The target is the beta subunit of a bacterial nitrile hydratase.

Target sequence: MSAPPGQEPDDTDASERNAERAELHFLAALTDELMRALLTSGVLTQAQLNEIEAETAKKIGSIPRAW

Starting binder sequence: SAELKRLLKEMIALLEEDAKDYPKISKFIKELKKEVDGASLKTLIAIVAQQVLIAQPLSSSGKPLKSAKAVVGAAKRLTAQVNKIIREDQAANN

Predicted structure:
């Protein structure tokens, strides 16, 4: 166990990668939560929300998600 | 509405940093940033939705974990503030 102090090479890196995966999964869930809240509150209609997603995906070059 | 603008500007700044290697995304974020100060409440909420949608692909691009974690935190605060404003504005709507 000659690893540098304070930064254990195996446990710390694996923990950070697991945390990153959890944050990405949570971000997807949070996105879904926000869009559903906008829909249920009546602030945006389904058509408006789908338009926002389509325009955003077009601008950033990704595939839109339907809501 | 001033708090929503502040939180939105914080998230925009985080996403601008993450997007600097992606010209199309950077351009779009910059366009949205210009709209924040003069935006109606409905427009601000649309910009929040757009920023949250942008954050997903940026976070998946192999960016460092620290950037993704900060973006998630900002998105949490934005979502909470949007929900609060919607309820308050609907109750007070003229």
């Amino acid at each position: 166990m000659s690893a540098p102090p304070g930064q254990e090479p195996d446990d710390t890196d694996a923990s950070e990668r697991n945390a990153e995966r959890a944050e990405l999964h949570f971000l997807a869930a949070l996105t879904d939560e926000l869009m559903r809240a906008l829909l249920t509150s009546g602030v945006l209609t389904q058509a408006q929300l789908n338009e926002i997603e389509a325009e955003t995906a077009k601008k950033i070059g990704s595939i839109p998600r339907a809501w | 509405s001033a708090e929503l603008k502040r939180l939105l500007k914080e998230m925009i700044a985080l996403l601008e940093e993450d997007a600097k290697d992606y010209p199309k995304i950077s351009k779009f974020i910059k366009e949205l940033k210009k709209e924040v100060d003069g935006a109606s409440l409905k427009t601000l909420i649309a910009i929040v939705a757009q920023q949250v949608l942008i954050a997903q692909p940026l976070s998946s691009s192999g960016k460092p974990l620290k950037s993704a974690k900060a973006v998630v935190g900002a998105a949490k605060r934005l979502t909470a503030q949007v929900n609060k404003i919607i309820r308050e504005d609907q109750a007070a709507n003229n």

Every structure and binding outcome here is a computer prediction rather than a measurement.

## Position 49

With the starting design as the reference, what does the binder substitution Ala49→Glu do?

It is predicted to impair binding. Ala49, on the binder's third helix, rests against the target's Met35. The mutant cannot be placed reliably on the target, so its contacts are unknown, but a charged carboxylate is probably costly to bury beside a hydrophobic methionine.

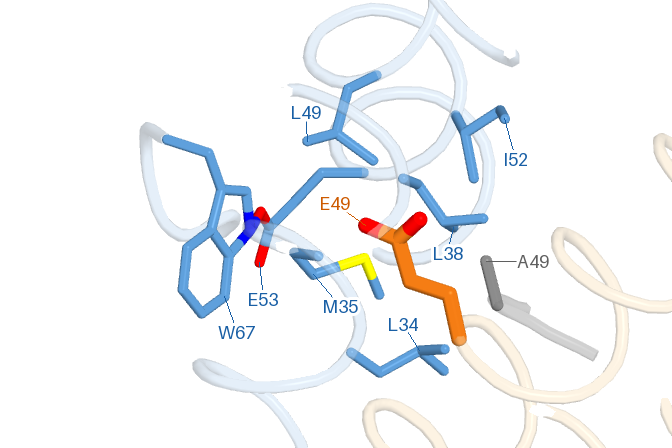
Ala49→Glu overlaid on the reference pose near target Met35, Leu38 and Ile52, with the old side chain gray, the new one orange and target residues blue. Dashes in these pictures mark polar contacts in a single prediction; the text counts only contacts that most of the models share.

## Positions 24, 28 and 53

How does Lys24→Gln + Phe28→Thr + Leu53→Arg fare?

This mutant is a poorer predicted binder, and its placement is uncertain. In the reference, Lys24 on helix 2 grazes target Lys59, Phe28 lies against target Thr56 and Lys59, and Leu53 on helix 3 meets target Met35, Glu53, Thr56 and Trp67. Replacing the hydrophobic side chains is a plausible cause, though no single substitution can be blamed.

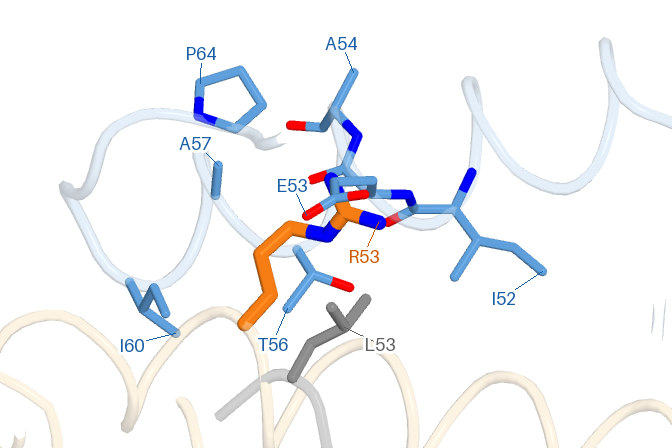
Leu53→Arg overlaid on the reference pose, near target Glu53, Thr56 and Ile60.

## Position 57

What follows from Pro57→Glu in helix 3?

Predicted binding improves, and the mutant becomes the reference. Glutamate keeps proline's contact with target Ile60 and also reaches target Ser62, while binder Ser59 comes to rest on target Leu24. Proline lacks the backbone hydrogen that a helix uses for bonding, so a more regular helix may matter as much as the new side chain.

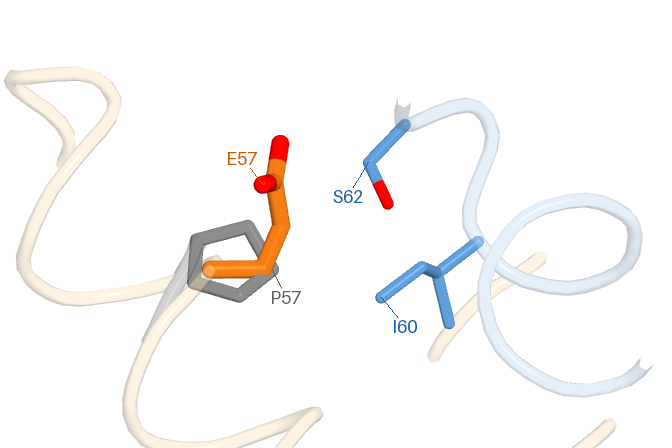
Pro57→Glu beside target Ile60 and Ser62.

## Position 76

Does Lys76→Arg in helix 4 make a difference?

Predicted binding stays about the same, and lysine is kept. In the reference it lies against target Phe26, whereas arginine touches both Phe26 and Leu30. Each offers a long stalk with a positive tip, which may make them interchangeable here.

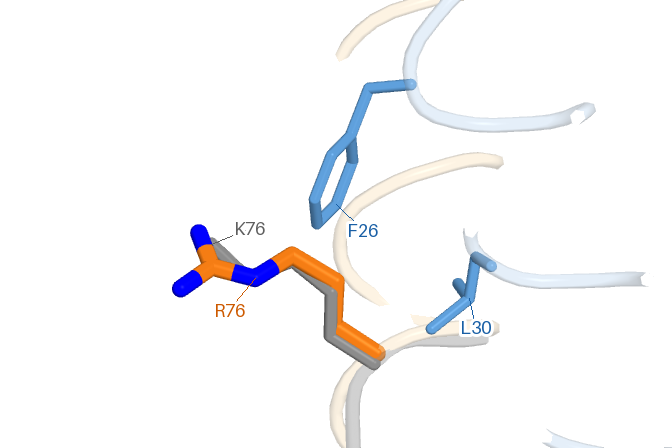
Lys76→Arg beside target Phe26 and Leu30.

## Position 59

What is the effect of Ser59→Met in helix 3?

The mutant is a better predicted binder and takes over as the reference. Serine touches target Leu24; methionine spans target Glu23 and Leu24, and binder Ser60 now meets that leucine too. A flexible, nonpolar side chain probably covers the leucine and the carbon stem of the glutamate better than a small, polar one.

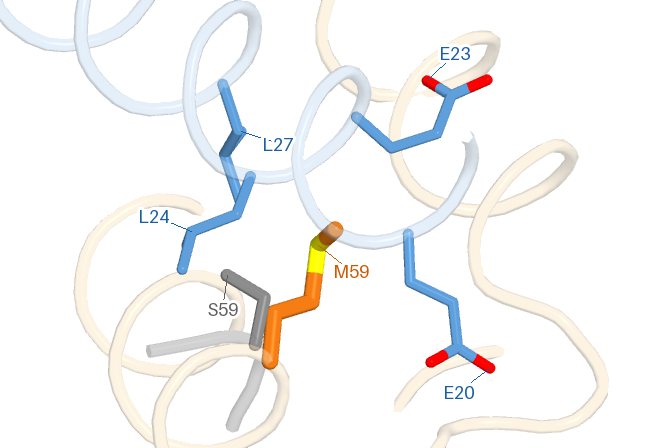
Ser59→Met near target Glu20, Glu23, Leu24 and Leu27.

## Positions 45, 54 and 57

What happens with Ile45→Leu + Ile54→Tyr + Glu57→Leu, all in helix 3?

Together they are predicted to impair binding. Leu45 retains the contacts with target Leu38 and Val43. Tyr54 presses on target Thr56, Ile60 and Ile63, a patch that isoleucine only skims, and Leu57 keeps target Ile60 while trading Ser62 for Thr56 and Ala57.

Other contacts form as well, but binder Phe28 leaves target Thr56 and binder Glu31 loses its salt bridge to target Lys59. The added bulk may unsettle helix 2, costing more than the new packing returns.

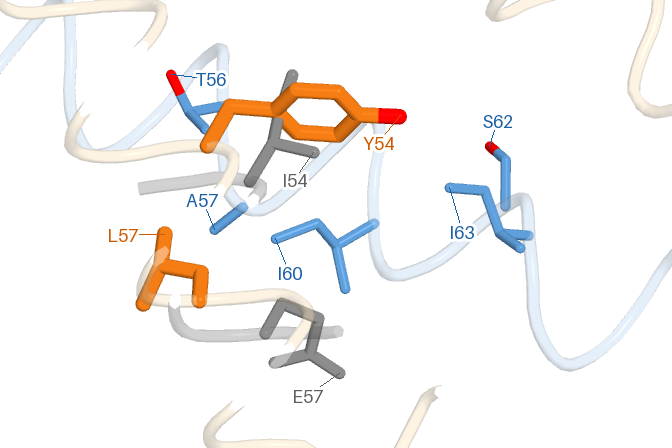
Glu57→Leu + Ile54→Tyr near target Thr56, Ile60 and Ile63.

## Position 68

How does the binder respond to Ala68→Pro?

Its predicted binding is essentially unchanged, so the reference stands. Alanine has no consistent partner, while proline touches target Glu20 and Glu23. Proline is often tolerated near the start of a helix, as here in helix 4. Any gain may be offset elsewhere, as binder Glu57 parts from target Ser62 and binder Ser60 from target Leu24.

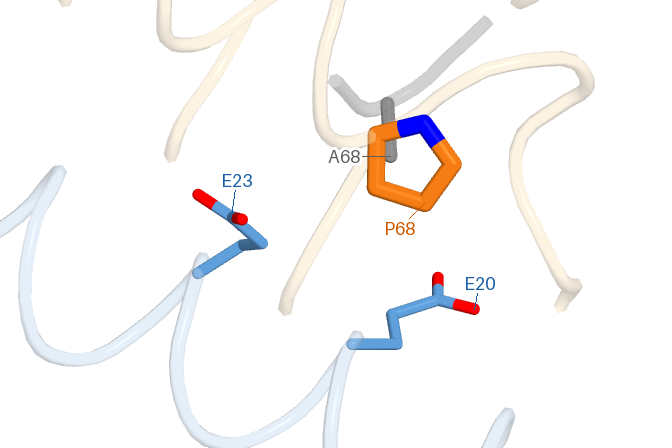
Ala68→Pro beside target Glu20 and Glu23.

## Positions 59, 60 and 64

Where does Met59→Phe + Ser60→Lys + Pro64→Lys lead?

The result is a poorer predicted binder. Phe59 keeps target Leu24 but exchanges Glu23 for Leu27, and Lys60 touches target Leu24 as serine does. In the binder's loop, Pro64 brushes target Glu20, and Lys64 comes only lightly against Glu20 and Asp13. A looser loop or a stiffer side chain at 59 could be responsible, but the contacts do not settle it.

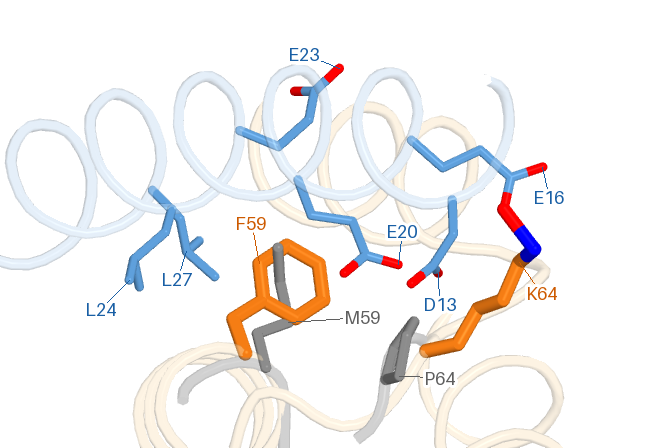
Met59→Phe + Pro64→Lys near target Asp13, Glu20, Leu24 and Leu27.

## Positions 31, 56 and 59

What about Glu31→Lys + Gln56→Ile + Met59→Phe?

This combination is predicted to impair binding. Reversing the charge at 31 removes the salt bridge to target Lys59. Gln56 on helix 3 meets target Leu27, Ala28 and Thr31, and isoleucine gives up Ala28. Phe59 adds target Leu27 to methionine's partners, while binder Ser60 loses target Leu24. The broken charge pair is a reasonable suspect, although its effect is not isolated.

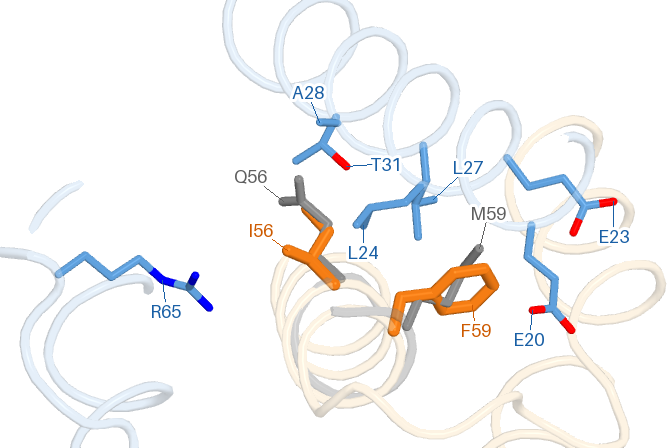
Gln56→Ile + Met59→Phe near target Glu23, Leu24, Leu27 and Thr31.

## Positions 25, 55 and 56

How does Ile25→Phe + Ala55→Val + Gln56→Phe compare with the reference?

It is a far poorer predicted binder. Position 25 on helix 2 still touches target Ile60, and Val55 firms up alanine's faint contact with target Leu27. Phe56 keeps target Leu27 and Ala28 but loses Thr31, and binder Met59 slips off target Leu24. A rigid ring may fit badly where the slender, polar glutamine lies, though the other substitutions could contribute.

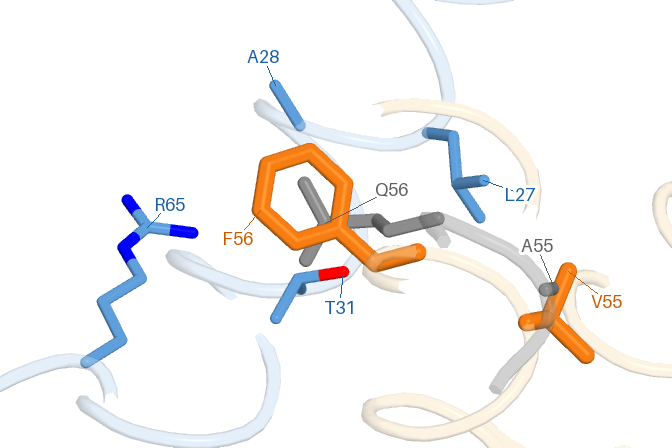
Gln56→Phe + Ala55→Val near target Leu27, Ala28 and Thr31.

## Asparagine at position 28

What does Phe28→Asn do on its own?

Predicted binding is impaired. Asparagine touches target Lys59 and forms a hydrogen bond with it, but lacks the ring's contact with target Thr56. Binder Glu31 also loses its salt bridge, and binder Ser60 leaves target Leu24. The new hydrogen bond seems too little compensation for a ring that may help hold the target's lysine in place.

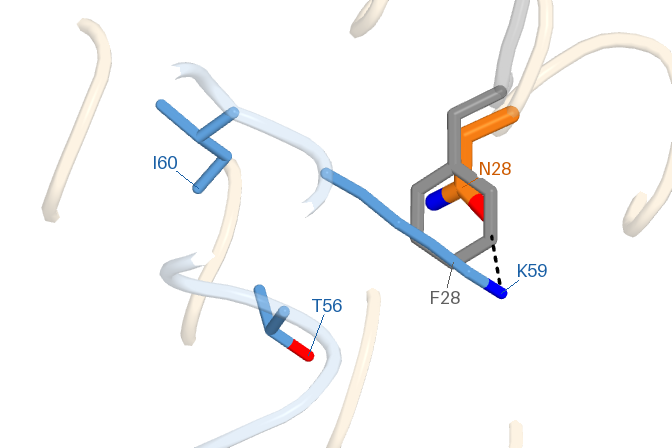
Phe28→Asn beside target Thr56, Lys59 and Ile60.

## Tryptophan at position 28

And what comes of a larger ring, Phe28→Trp?

This too is a poorer predicted binder. Tryptophan touches target Thr56 and Lys59 just as phenylalanine does, and the only contact lost is between binder Glu57 and target Ser62. That explains little, but alongside the asparagine mutant it suggests that phenylalanine's size and shape suit this spot.

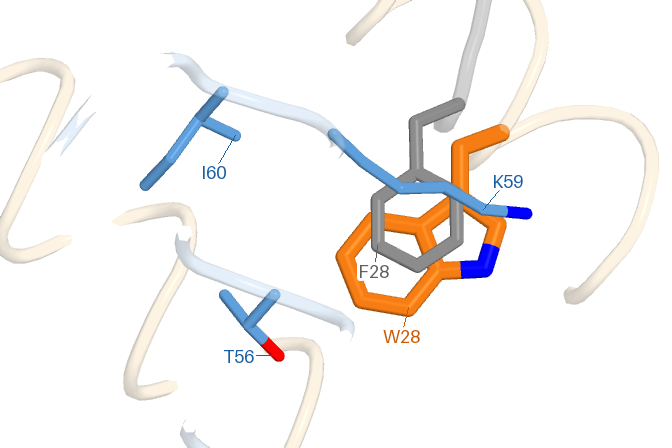
Phe28→Trp beside target Thr56, Lys59 and Ile60.

## Position 53

What is the consequence of Leu53→Ser?

The substitution is predicted to impair binding. From the middle of helix 3, leucine reaches Met35 on one target helix and Glu53 and Thr56 on the other. Serine offers only a hydrogen bond to target Glu53, and probably leaves a gap where nonpolar bulk bridged the helices.

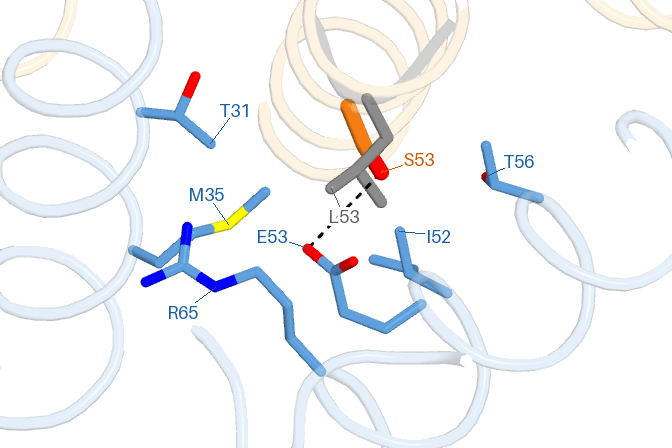
Leu53→Ser near target Met35, Glu53 and Thr56.

## Positions 49, 68 and 89

How does Ala49→Ile + Ala68→Pro + Asp89→Leu turn out?

The mutant is a better predicted binder, and all three substitutions enter the reference. Ile49 exchanges alanine's contact with target Met35 for the hydrophobic cluster of target Leu38, Leu49 and Ile52. Pro68 again meets target Glu20 and Glu23, and Leu89 on helix 4 grazes target Val43, where aspartate has no lasting partner.

Elsewhere, binder Ala46, Lys69 and Val82 gain target Ile52, Glu23 and Leu38 respectively, while binder Ile45 and Ser60 lose target Val43 and Leu24. Better filling at 49 is an appealing explanation, since Pro68 alone changes little, but Ile49 is not tested separately.

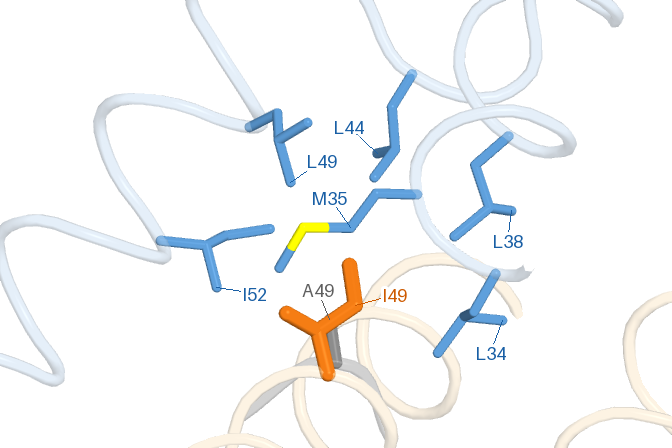
Ala49→Ile among target Met35, Leu38, Leu49 and Ile52.

## Position 22

What does Tyr22→Pro do in the loop before helix 2?

It makes a poorer predicted binder. Neither residue holds a consistent contact with the target, and the only addition is binder Lys24 against target Lys59, so the contacts do not explain the result. Proline might alter the loop that positions helix 2.

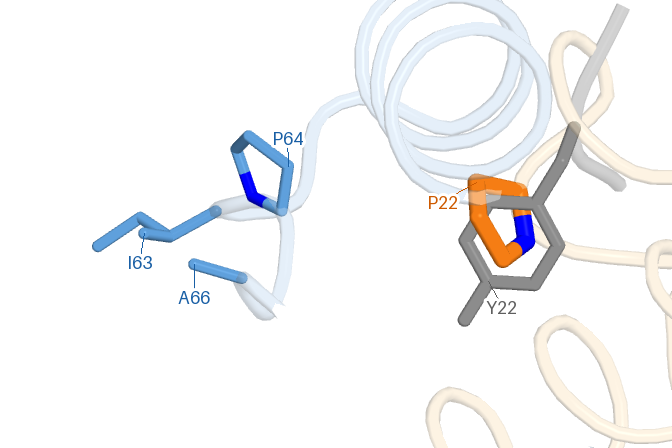
Tyr22→Pro with target Ile63, Pro64 and Ala66.

## Serine at position 46

Does Ala46→Ser in helix 3 shift the balance?

Predicted binding is much the same, and alanine stays. Both small side chains touch target Ile52, so the added hydroxyl appears to be accommodated without bringing a benefit.

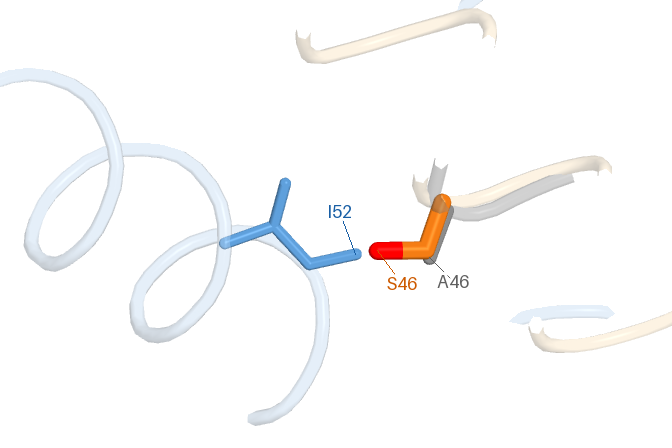
Ala46→Ser beside target Ile52.

## Positions 28, 53 and 55

What results from Phe28→Asn + Leu53→His + Ala55→Val?

These substitutions are predicted to impair binding greatly. Asn28 only skims target Lys59, and the salt bridge from binder Glu31 disappears. His53 forms a hydrogen bond to target Glu53 and touches Thr56 and Ile60, but loses Met35. Val55 settles against target Leu27.

Nearby, binder Ile49 picks up target Met35, binder Gln50 moves from target Ile52 to Thr56, and binder Gln56 loses target Ala28. The outcome fits the single mutants at 28 and 53, where polar side chains also fare worse.

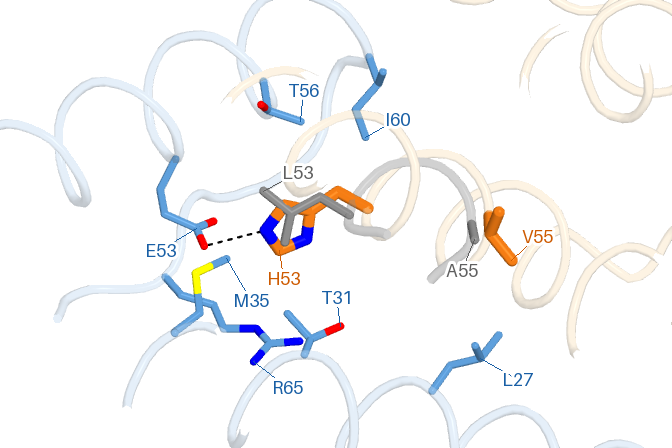
Leu53→His + Ala55→Val near target Leu27, Met35, Glu53 and Thr56.

## Valine at position 46

How does a branched side chain fare in Ala46→Val?

There is no clear change in predicted binding, and the reference is retained. Valine keeps the contact with target Ile52, while binder Lys42, Gln50 and Gln56 lose target Leu44, Ile52 and Ala28 respectively. Position 46 seems to accept various small residues.

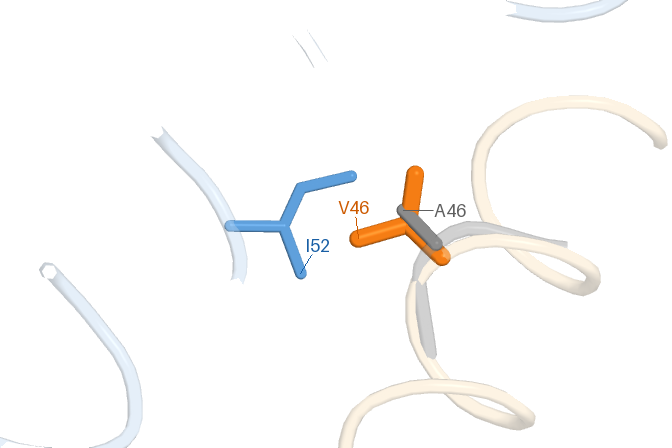
Ala46→Val beside target Ile52.

## Position 83

What does Asn83→Met bring to helix 4?

Predicted binding remains about level, so asparagine is kept. Its hydrogen bond to target Glu33 gives way to methionine lying against target Glu33 and Ala37, while binder Val82 loses target Leu38. The gains and losses may roughly cancel.

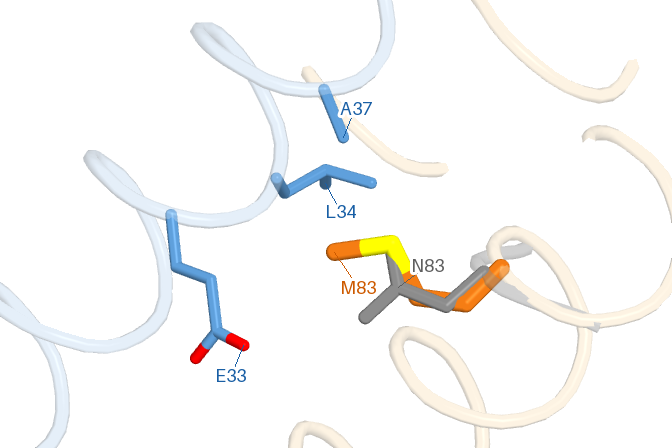
Asn83→Met near target Glu33, Leu34 and Ala37.

## What the predictions favor

The best design carries Ala49→Ile + Pro57→Glu + Ser59→Met + Ala68→Pro + Asp89→Leu. It is a far better predicted binder than the start, with a confidently modelled interface.

Final binder sequence: SAELKRLLKEMIALLEEDAKDYPKISKFIKELKKEVDGASLKTLIAIVIQQVLIAQELMSSGKPLKSPKAVVGAAKRLTAQVNKIIRELQAANN

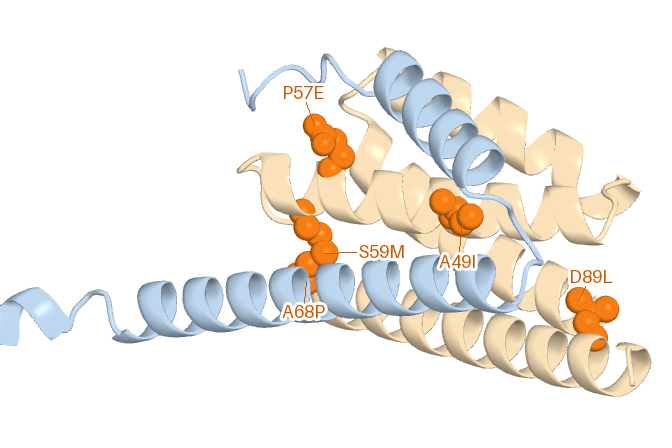
The final complex, with the target pale blue, the binder pale orange and side chains that differ from the start as orange spheres.

The predictions favor a largely nonpolar face on helix 3, laid across both target helices. Binder Leu53 bridges them, and Ile49, adopted as part of a combination, sits among target Leu38, Leu49 and Ile52. Methionine is preferred to serine at binder position 59, and glutamate to proline at 57. Binder Gln56 forms a hydrogen bond to target Thr31 in the final model, and both combinations that replace it fare worse.

On helix 2, the predictions favor Phe28 against target Thr56 and Lys59, with the acidic Glu31 paired to that lysine. Helix 4 lays Val72, Lys76, Thr79, Val82 and Ile86 along the target's hydrophobic strip of Phe26, Leu30, Leu34 and Leu38, though of these binder positions only 76 is varied. Binder positions 46, 68, 76 and 83 tolerate the alternatives tried.

In the binder, the predictions argue against a negative charge at 49, polar residues at 28 or 53, tryptophan at 28 and proline at 22. At 28 and 53 especially, a well-fitting hydrophobic side chain is predicted to serve better than a new hydrogen bond.